Biochemist: This site mixes oily side chains with charged ones across helices and loops. How does a binder cover such a surface while making up for the water it strips from polar groups? The target is a thiol-disulfide isomerase from Bacteroidota, possibly just one domain of it.

Its sequence is: MKNLLVIALFWLSAPVVNWSGDFNETQKEAQRTHKYILINFSGSDWCGPCIRTRKEILETKTFEDYAADHLLLVRADFPRQKKNQLPKDQVKRNEALADKYNPNGEFPLTLLVDENGKVVKTWEGFPNVSPEKFVAQITETTHAGN

The starting minibinder, of 73 residues, is: DEDEELEEFLESLMDFFEDPEKDERYYGYPRRMAEENEEILKQLLKDKKIAKEQKEDIKWLLKKFEEYKKKIQ

Here is the predicted structure of the unmutated complex.
Amino acid sequence: MKNLLVIALFWLSAPVVNWSGDFNETQKEAQRTHKYILINFSGSDWCGPCIRTRKEILETKTFEDYAADHLLLVRADFPRQKKNQLPKDQVKRNEALADKYNPNGEFPLTLLVDENGKVVKTWEGFPNVSPEKFVAQITETTHAGN
Amino acid sequence: DEDEELEEFLESLMDFFEDPEKDERYYGYPRRMAEENEEILKQLLKDKKIAKEQKEDIKWLLKKFEEYKKKIQ
């Protein structure tokens, strides 16, 4: 029992990744920290491959450990169910971000963006790689840009 | 939980086909996404843990996606 409680506390105290709904504020932070931004366009309650991307890549320990130290995270979600509807200002921010970065309306769309807003890597649809390979694709891109 | 998430997914898909113009923020299903949703639904149909009622919803959705793809490019 003591050992299970210690393990549970360790998991609860792991670095917390925070998905922002505000790209403009996140970009200001990226410029202060020189971190890249990962943008995820999702349909959380209607898009099967979006759900798969979230569960199999973005909510894994491998990705979350890397992101906590190296990335800023932005999600633009477009849910369809009434109970899942976002506040009107968040909907506006999501729509504005999609107008800029997802004009063709692809879901899921995941972008790696530098601190100046330039897209440096694009994943269209389910990335279809392991979380380890997904992180490697990010690190290869960020090192090449340095 | 996984069961609630599956029910929300199926419900959202069924809501679309019953009234696709109900929500201005709907983006529709481009052919690639319709095919990806269909593949996921087919995989779910093989899963023995899926309830009978959910399997009936999945079969209905697969028919609806087939008809839908004929209407889009």
């Amino acid at each position: 029992m003591k050992n299970l409680l210690v393990i549970a506390l360790f998991w609860l105290s792991a670095p917390v990744v925070n998905w922002s709904g505000d790209f403009n504020e996140t970009q200001k932070e990226a410029q202060r920290t020189h971190k890249y931004i990962l943008i995820n366009f999702s349909g959380s309650d209607w898009c099967g491959p979006c759900i798969r991307t979230r569960k199999e890549i973005l909510e894994t320990k491998t990705f979350e450990d890397y992101a906590a130290d190296h990335l800023l995270l932005v999600r633009a979600d477009f849910p369809r169910q009434k109970k899942n509807q976002l506040p009107k200002d968040q909907v506006k921010r999501n729509e504005a971000l999609a107008d800029k970065y997802n004009p063709n309306g692809e879901f899921p769309l995941t972008l790696l963006v530098d601190e100046n807003g330039k897209v440096v890597k694009t994943w269209e649809g389910f990335p279809n790689v392991s979380p380890e390979k997904f992180v490697a694709q990010i690190t290869e891109t960020t090192h090449a840009g340095n | 939980d996984e069961d609630e998430e599956l029910e929300e997914f199926l419900e959202s898909l069924m809501d679309f086909f019953e009234d696709p113009e109900k929500d201005e923020r709907y983006y529709g299903y481009p052919r690639r996404m319709a095919e990806e949703n269909e593949e996921i639904l087919k995989q779910l149909l093989k899963d023995k843990k899926i309830a009978k009622e959910q399997k009936e919803d999945i079969k209905w959705l697969l028919k609806k996606f087939e008809e839908y793809k004929k209407k889009i490019q």

Structural biologist: We can approach that through individual replacements. All the structures and binding effects I describe are computed predictions, not bench measurements.

Biochemist: What does K48F do in the binder?

Structural biologist: K48 lies in a loop, and I can't assign it contacts because the starting design has no reliable placement on the target. The replacement is predicted to be tolerated, with little change. The placement stays uncertain, and the starting design remains the running best.

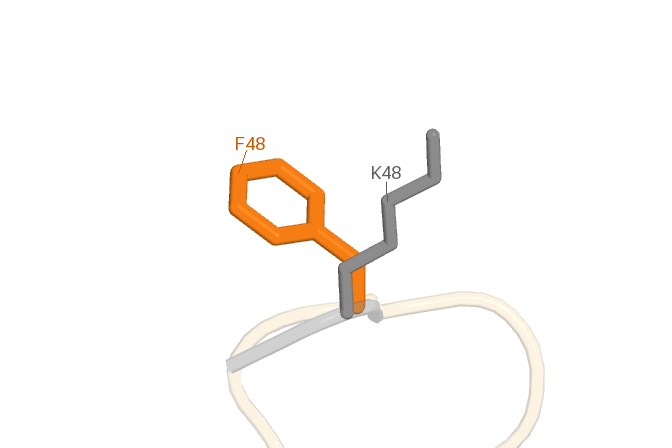
K48F has no target residue near enough to draw; close-ups show the old side chain in gray, the new one in orange and target residues in blue. Only one of the repeated predictions is pictured each time, with dashes for its possible hydrogen bonds; the text counts only contacts that most of the models share.

Biochemist: And M33F, in the binder's second helix?

Structural biologist: M33 likewise has no assignable partners. Phenylalanine is expected to hurt. It trades a flexible chain for a rigid ring, but without a dependable complex, contacts can't explain the result.

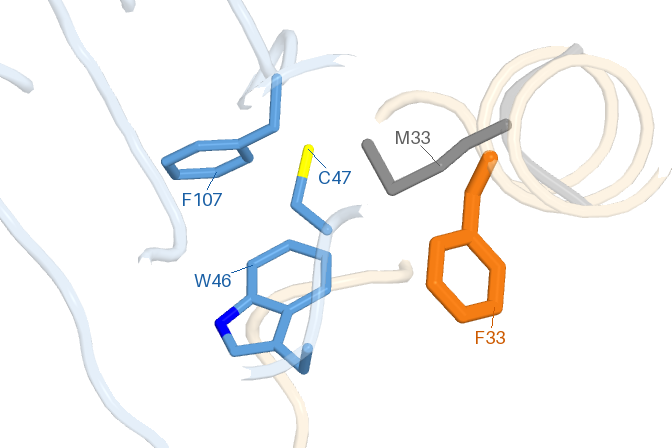
M33F with target W46, C47 and F107.

Biochemist: What about M33Y?

Structural biologist: Starting from that same methionine, tyrosine is predicted to diminish binding. Adding a hydroxyl to the ring still leaves the docking unresolved.

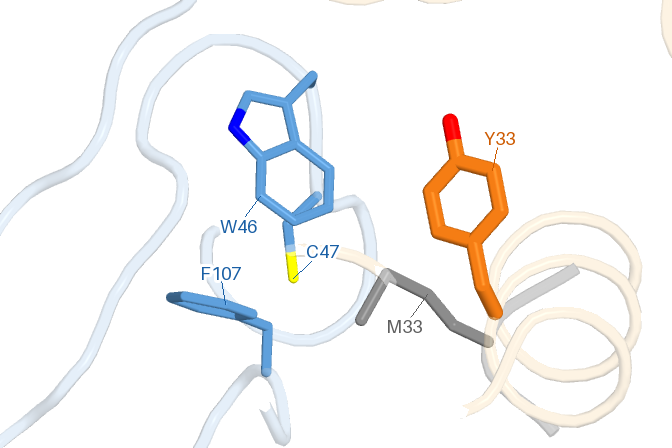
M33Y with target W46, C47 and F107.

Biochemist: How does the charge reversal E36K fare?

Structural biologist: Binder E36 is also in the second helix, its partners unknown. Lysine is predicted to be damaging. The negative charge may matter, though the geometry is too uncertain to say why.

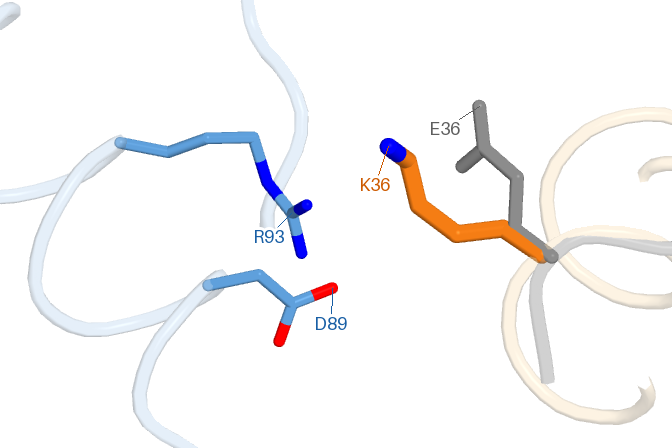
E36K with target D89 and R93, the old binder overlaid on the new pose.

Biochemist: What happens with S12H, in the binder's first helix?

Structural biologist: I can't tell what S12 touches at this stage. Histidine is expected to hurt, and the mutant offers no trustworthy interface to explain that.

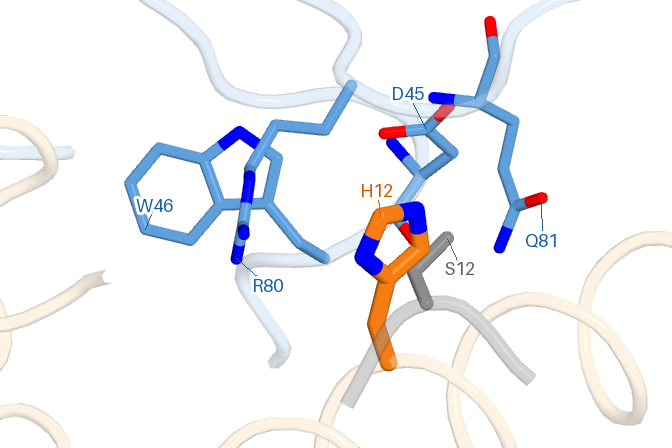
S12H with target D45, W46, R80 and Q81.

Biochemist: And S12Q?

Structural biologist: Replacing that serine with glutamine is also predicted to diminish binding, again without a settled placement. Both replacements are larger than serine, so limited room is a tentative explanation.

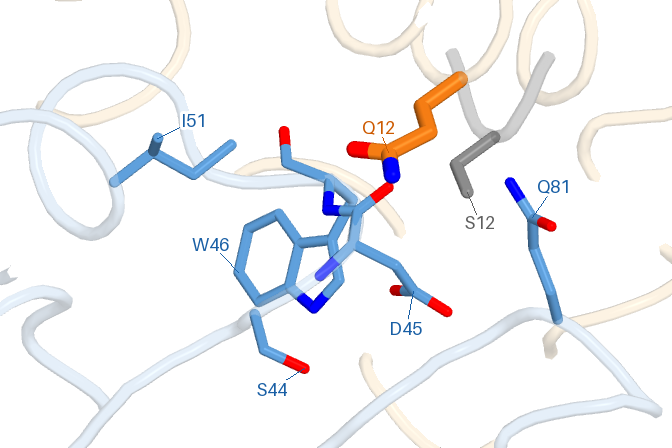
S12Q with target S44, D45, W46, I51 and Q81.

Biochemist: Y27G removes a whole side chain. What follows?

Structural biologist: Y27 is a binder loop residue with no defined contacts yet. Glycine is predicted to be tolerated, leaving the running best as it is. Comparing two uncertain complexes says little about the ring's value, however.

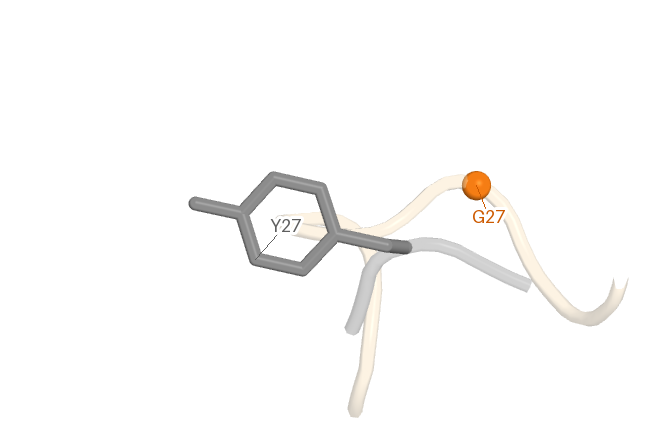
Y27G, the old binder overlaid on the new pose, with no target residue close enough to show.

Biochemist: What does M33Q give?

Structural biologist: Here the methionine, still without known partners, becomes a polar amide. That is predicted to be damaging, and the docking remains unclear. Taken with the aromatic mutants, it suggests a preference for something both flexible and nonpolar.

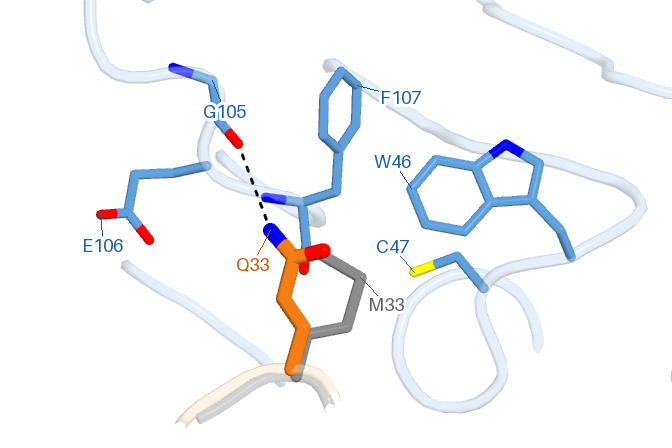
M33Q with target W46, C47, G105, E106 and F107.

Biochemist: How about N37Q?

Structural biologist: N37, in the binder's second helix, has no contacts I can trust. Glutamine is predicted to boost binding greatly, and this mutant becomes the running best. The binder now takes a definite position, with Q37 hydrogen bonding to the backbone of target W46 and G48. The extra methylene probably lets the amide reach backbone groups that asparagine cannot.

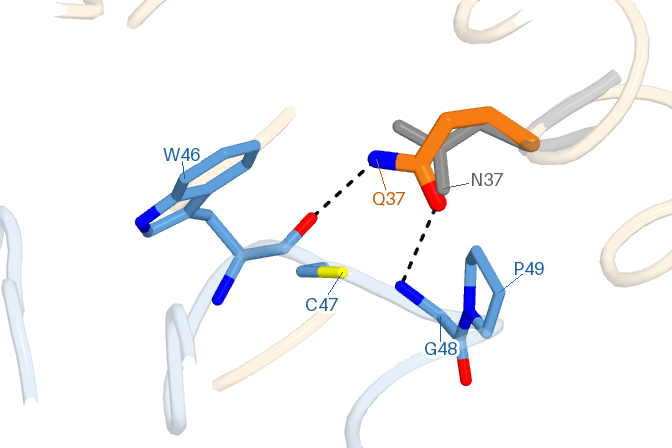
N37Q with target W46, C47, G48 and P49.

Biochemist: With Q37 in place, what does F9I do?

Structural biologist: F9, in the binder's first helix, rests against target W46, G48 and I51. Isoleucine is expected to hurt badly, and the complex loses its reliable arrangement. A shorter, branched side chain presumably can't cover this patch as a flat ring does.

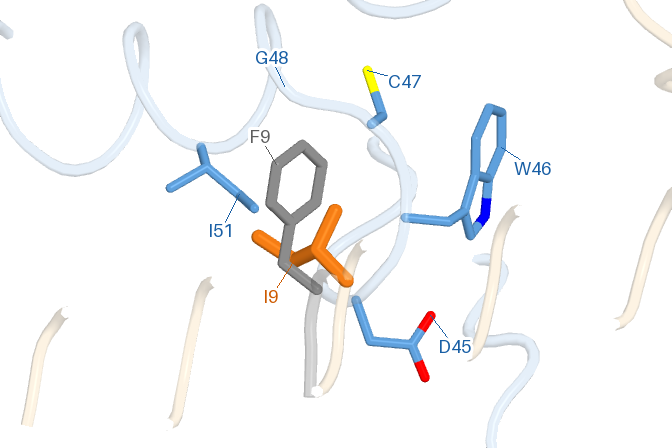
F9I with target D45, W46, C47, G48 and I51.

Biochemist: And Q37P?

Structural biologist: Binder Q37 makes those hydrogen bonds to the backbone of target W46 and G48. Proline is predicted to be severely damaging, and the placement becomes uncertain again. It lacks the side-chain amide and may also distort the helix.

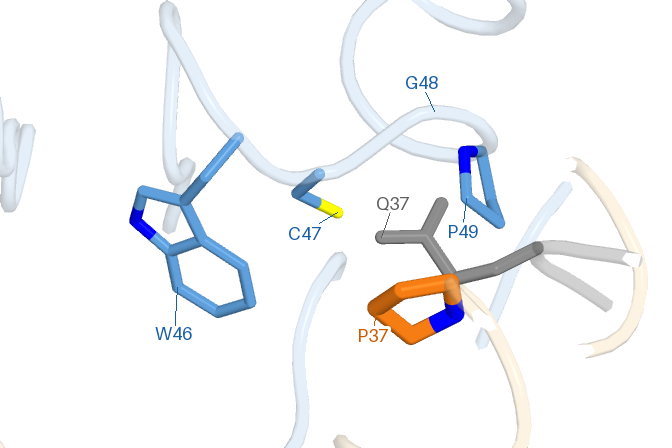
Q37P with target W46, C47, G48 and P49.

Biochemist: What about P30T?

Structural biologist: P30 sits in a binder loop and makes no consistent contact with the target. Threonine is expected to help, so it joins Q37 in the running best. T30 only grazes target E106, while binder M33 gains packing against that same glutamate. The benefit may be indirect, with the loop adjusting once proline's constraint is gone.

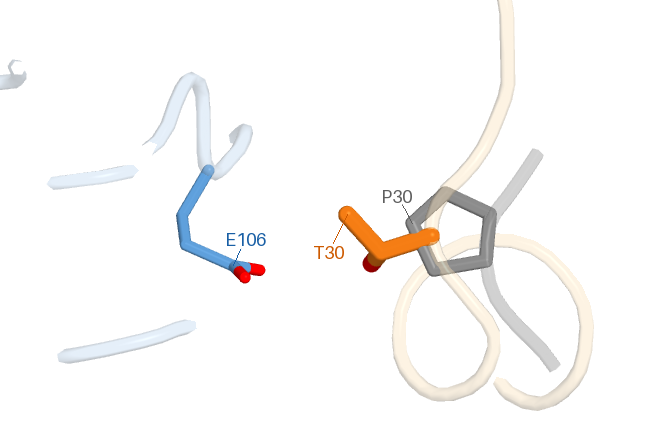
P30T with target E106.

Biochemist: How does Y27F compare?

Structural biologist: Binder Y27 now lies against target R80 and also forms a hydrogen bond to it through the binder backbone. Removing the hydroxyl is predicted to diminish binding. F27 keeps no steady contact, binder Y26 loses its backbone hydrogen bond to R80, and binder E8 stops packing against target Q81. The hydroxyl may help position the loop. Glycine was presumably tolerated because that earlier design had no defined interface to disturb.

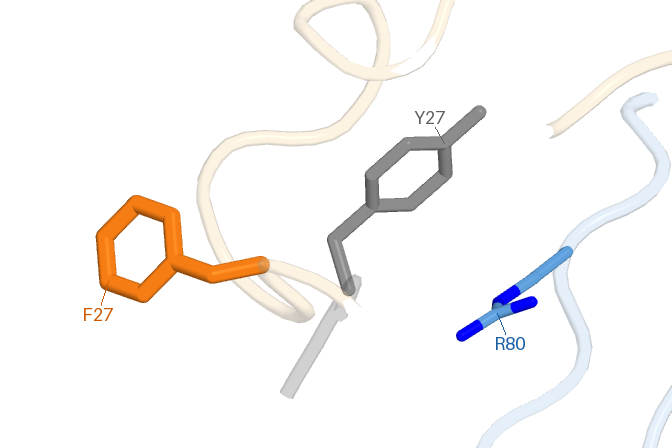
Y27F with target R80.

Biochemist: And T30N?

Structural biologist: Binder T30 just brushes target E106. Asparagine is expected to hurt. N30 does hydrogen bond to E106, and binder S12 and D15 gain contact with target Q81, as does binder L13 with target W46. But binder E8 loses its packing and backbone hydrogen bond with Q81, and binder Y26 loses its bond to target R80. Those losses may outweigh the gains, so which residue replaces proline appears to matter.

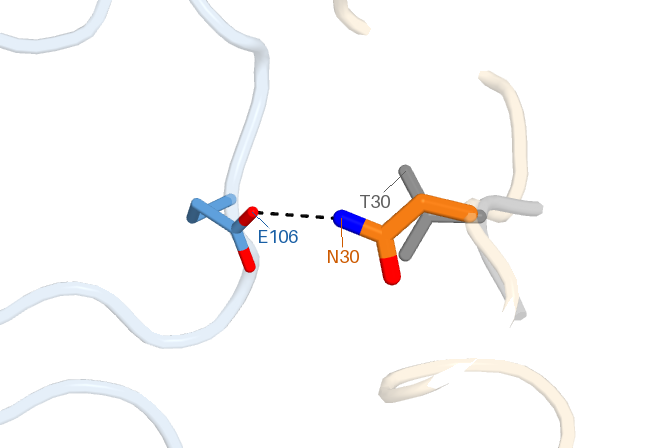
T30N with target E106.

Biochemist: What happens with I40Y?

Structural biologist: I40, in the binder's second helix, nestles against target G48, P49 and R52. Tyrosine is predicted to be highly advantageous and is carried into the running best. Y40 covers target G48, I51 and R52. Binder F9 adds contact with target C47, while binder E36 meets target G125 and hydrogen bonds to the backbone of target F126. Binder E8, Y29 and M33 give up contacts with target D45, R80 and E106, respectively. The broader ring probably seats the binder better around G48.

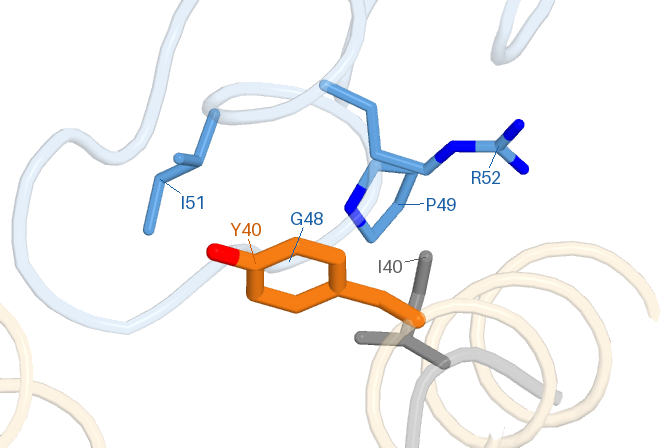
I40Y with target G48, P49, I51 and R52.

Biochemist: What does Y26S do?

Structural biologist: Y26, in a binder loop, fits against target F78, A98, G105 and F107, and its backbone hydrogen bonds to target R80. Serine is predicted to be damaging. S26 hydrogen bonds to R80 and binder Q37 gains contact with target P49, but the ring's packing disappears. So do binder R25's salt bridge to target D99 and binder Y27's packing against R80. The ring likely anchors this whole stretch.

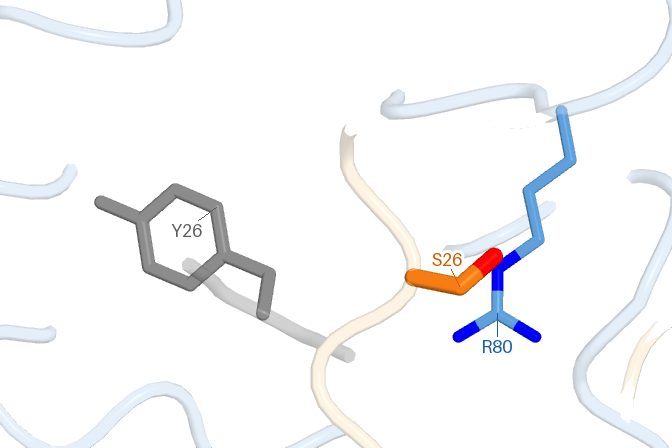
Y26S with target R80, the old binder overlaid on the new pose.

Biochemist: Which design comes out best overall?

Structural biologist: The one combining P30T, N37Q and I40Y. Together they are predicted to boost binding greatly over the start, with a confidently modelled interface.

Its sequence is: DEDEELEEFLESLMDFFEDPEKDERYYGYTRRMAEEQEEYLKQLLKDKKIAKEQKEDIKWLLKKFEEYKKKIQ

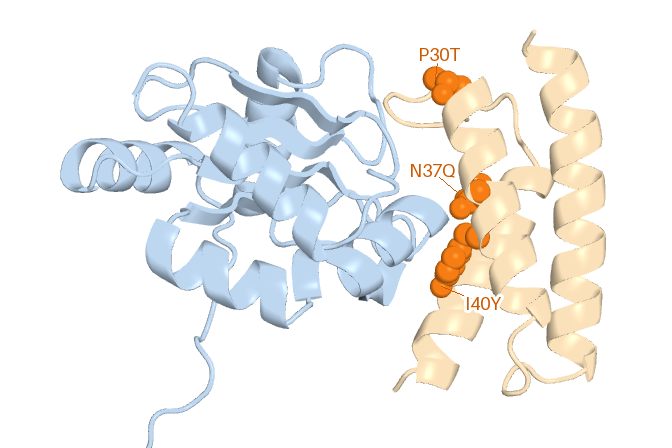
The whole final complex, with the target pale blue, the binder pale orange and the side chains changed by P30T, N37Q and I40Y as orange spheres.

Biochemist: So what does this target want from a binder?

Structural biologist: Around target W46, G48 and I51, the predictions favor aromatic rings at binder positions 9 and 40, plus a glutamine at 37 to reach the target backbone. In the binder loop, they favor tyrosine at 26 against target F78 and F107, tyrosine at 27 beside target R80, and threonine at 30.

They also favor keeping the binder's flexible M33, which ends up against target W46 and F107, its small S12 near target D45, and its E36 near the backbone of target F126, though those comparisons come from uncertain complexes. Modelled salt bridges link binder E5 to target R54 and K55, and binder E8, R25 and R32 to target K83, D99 and E106, respectively, but no mutant isolates their worth.

The predictions argue against proline at binder position 37, isoleucine at 9, serine at 26, phenylalanine at 27 and asparagine at 30. More tentatively, they disfavor bulk at 12, rings or an amide at 33, and lysine at 36. A new hydrogen bond is not expected to help automatically, since it can come at the cost of contacts elsewhere.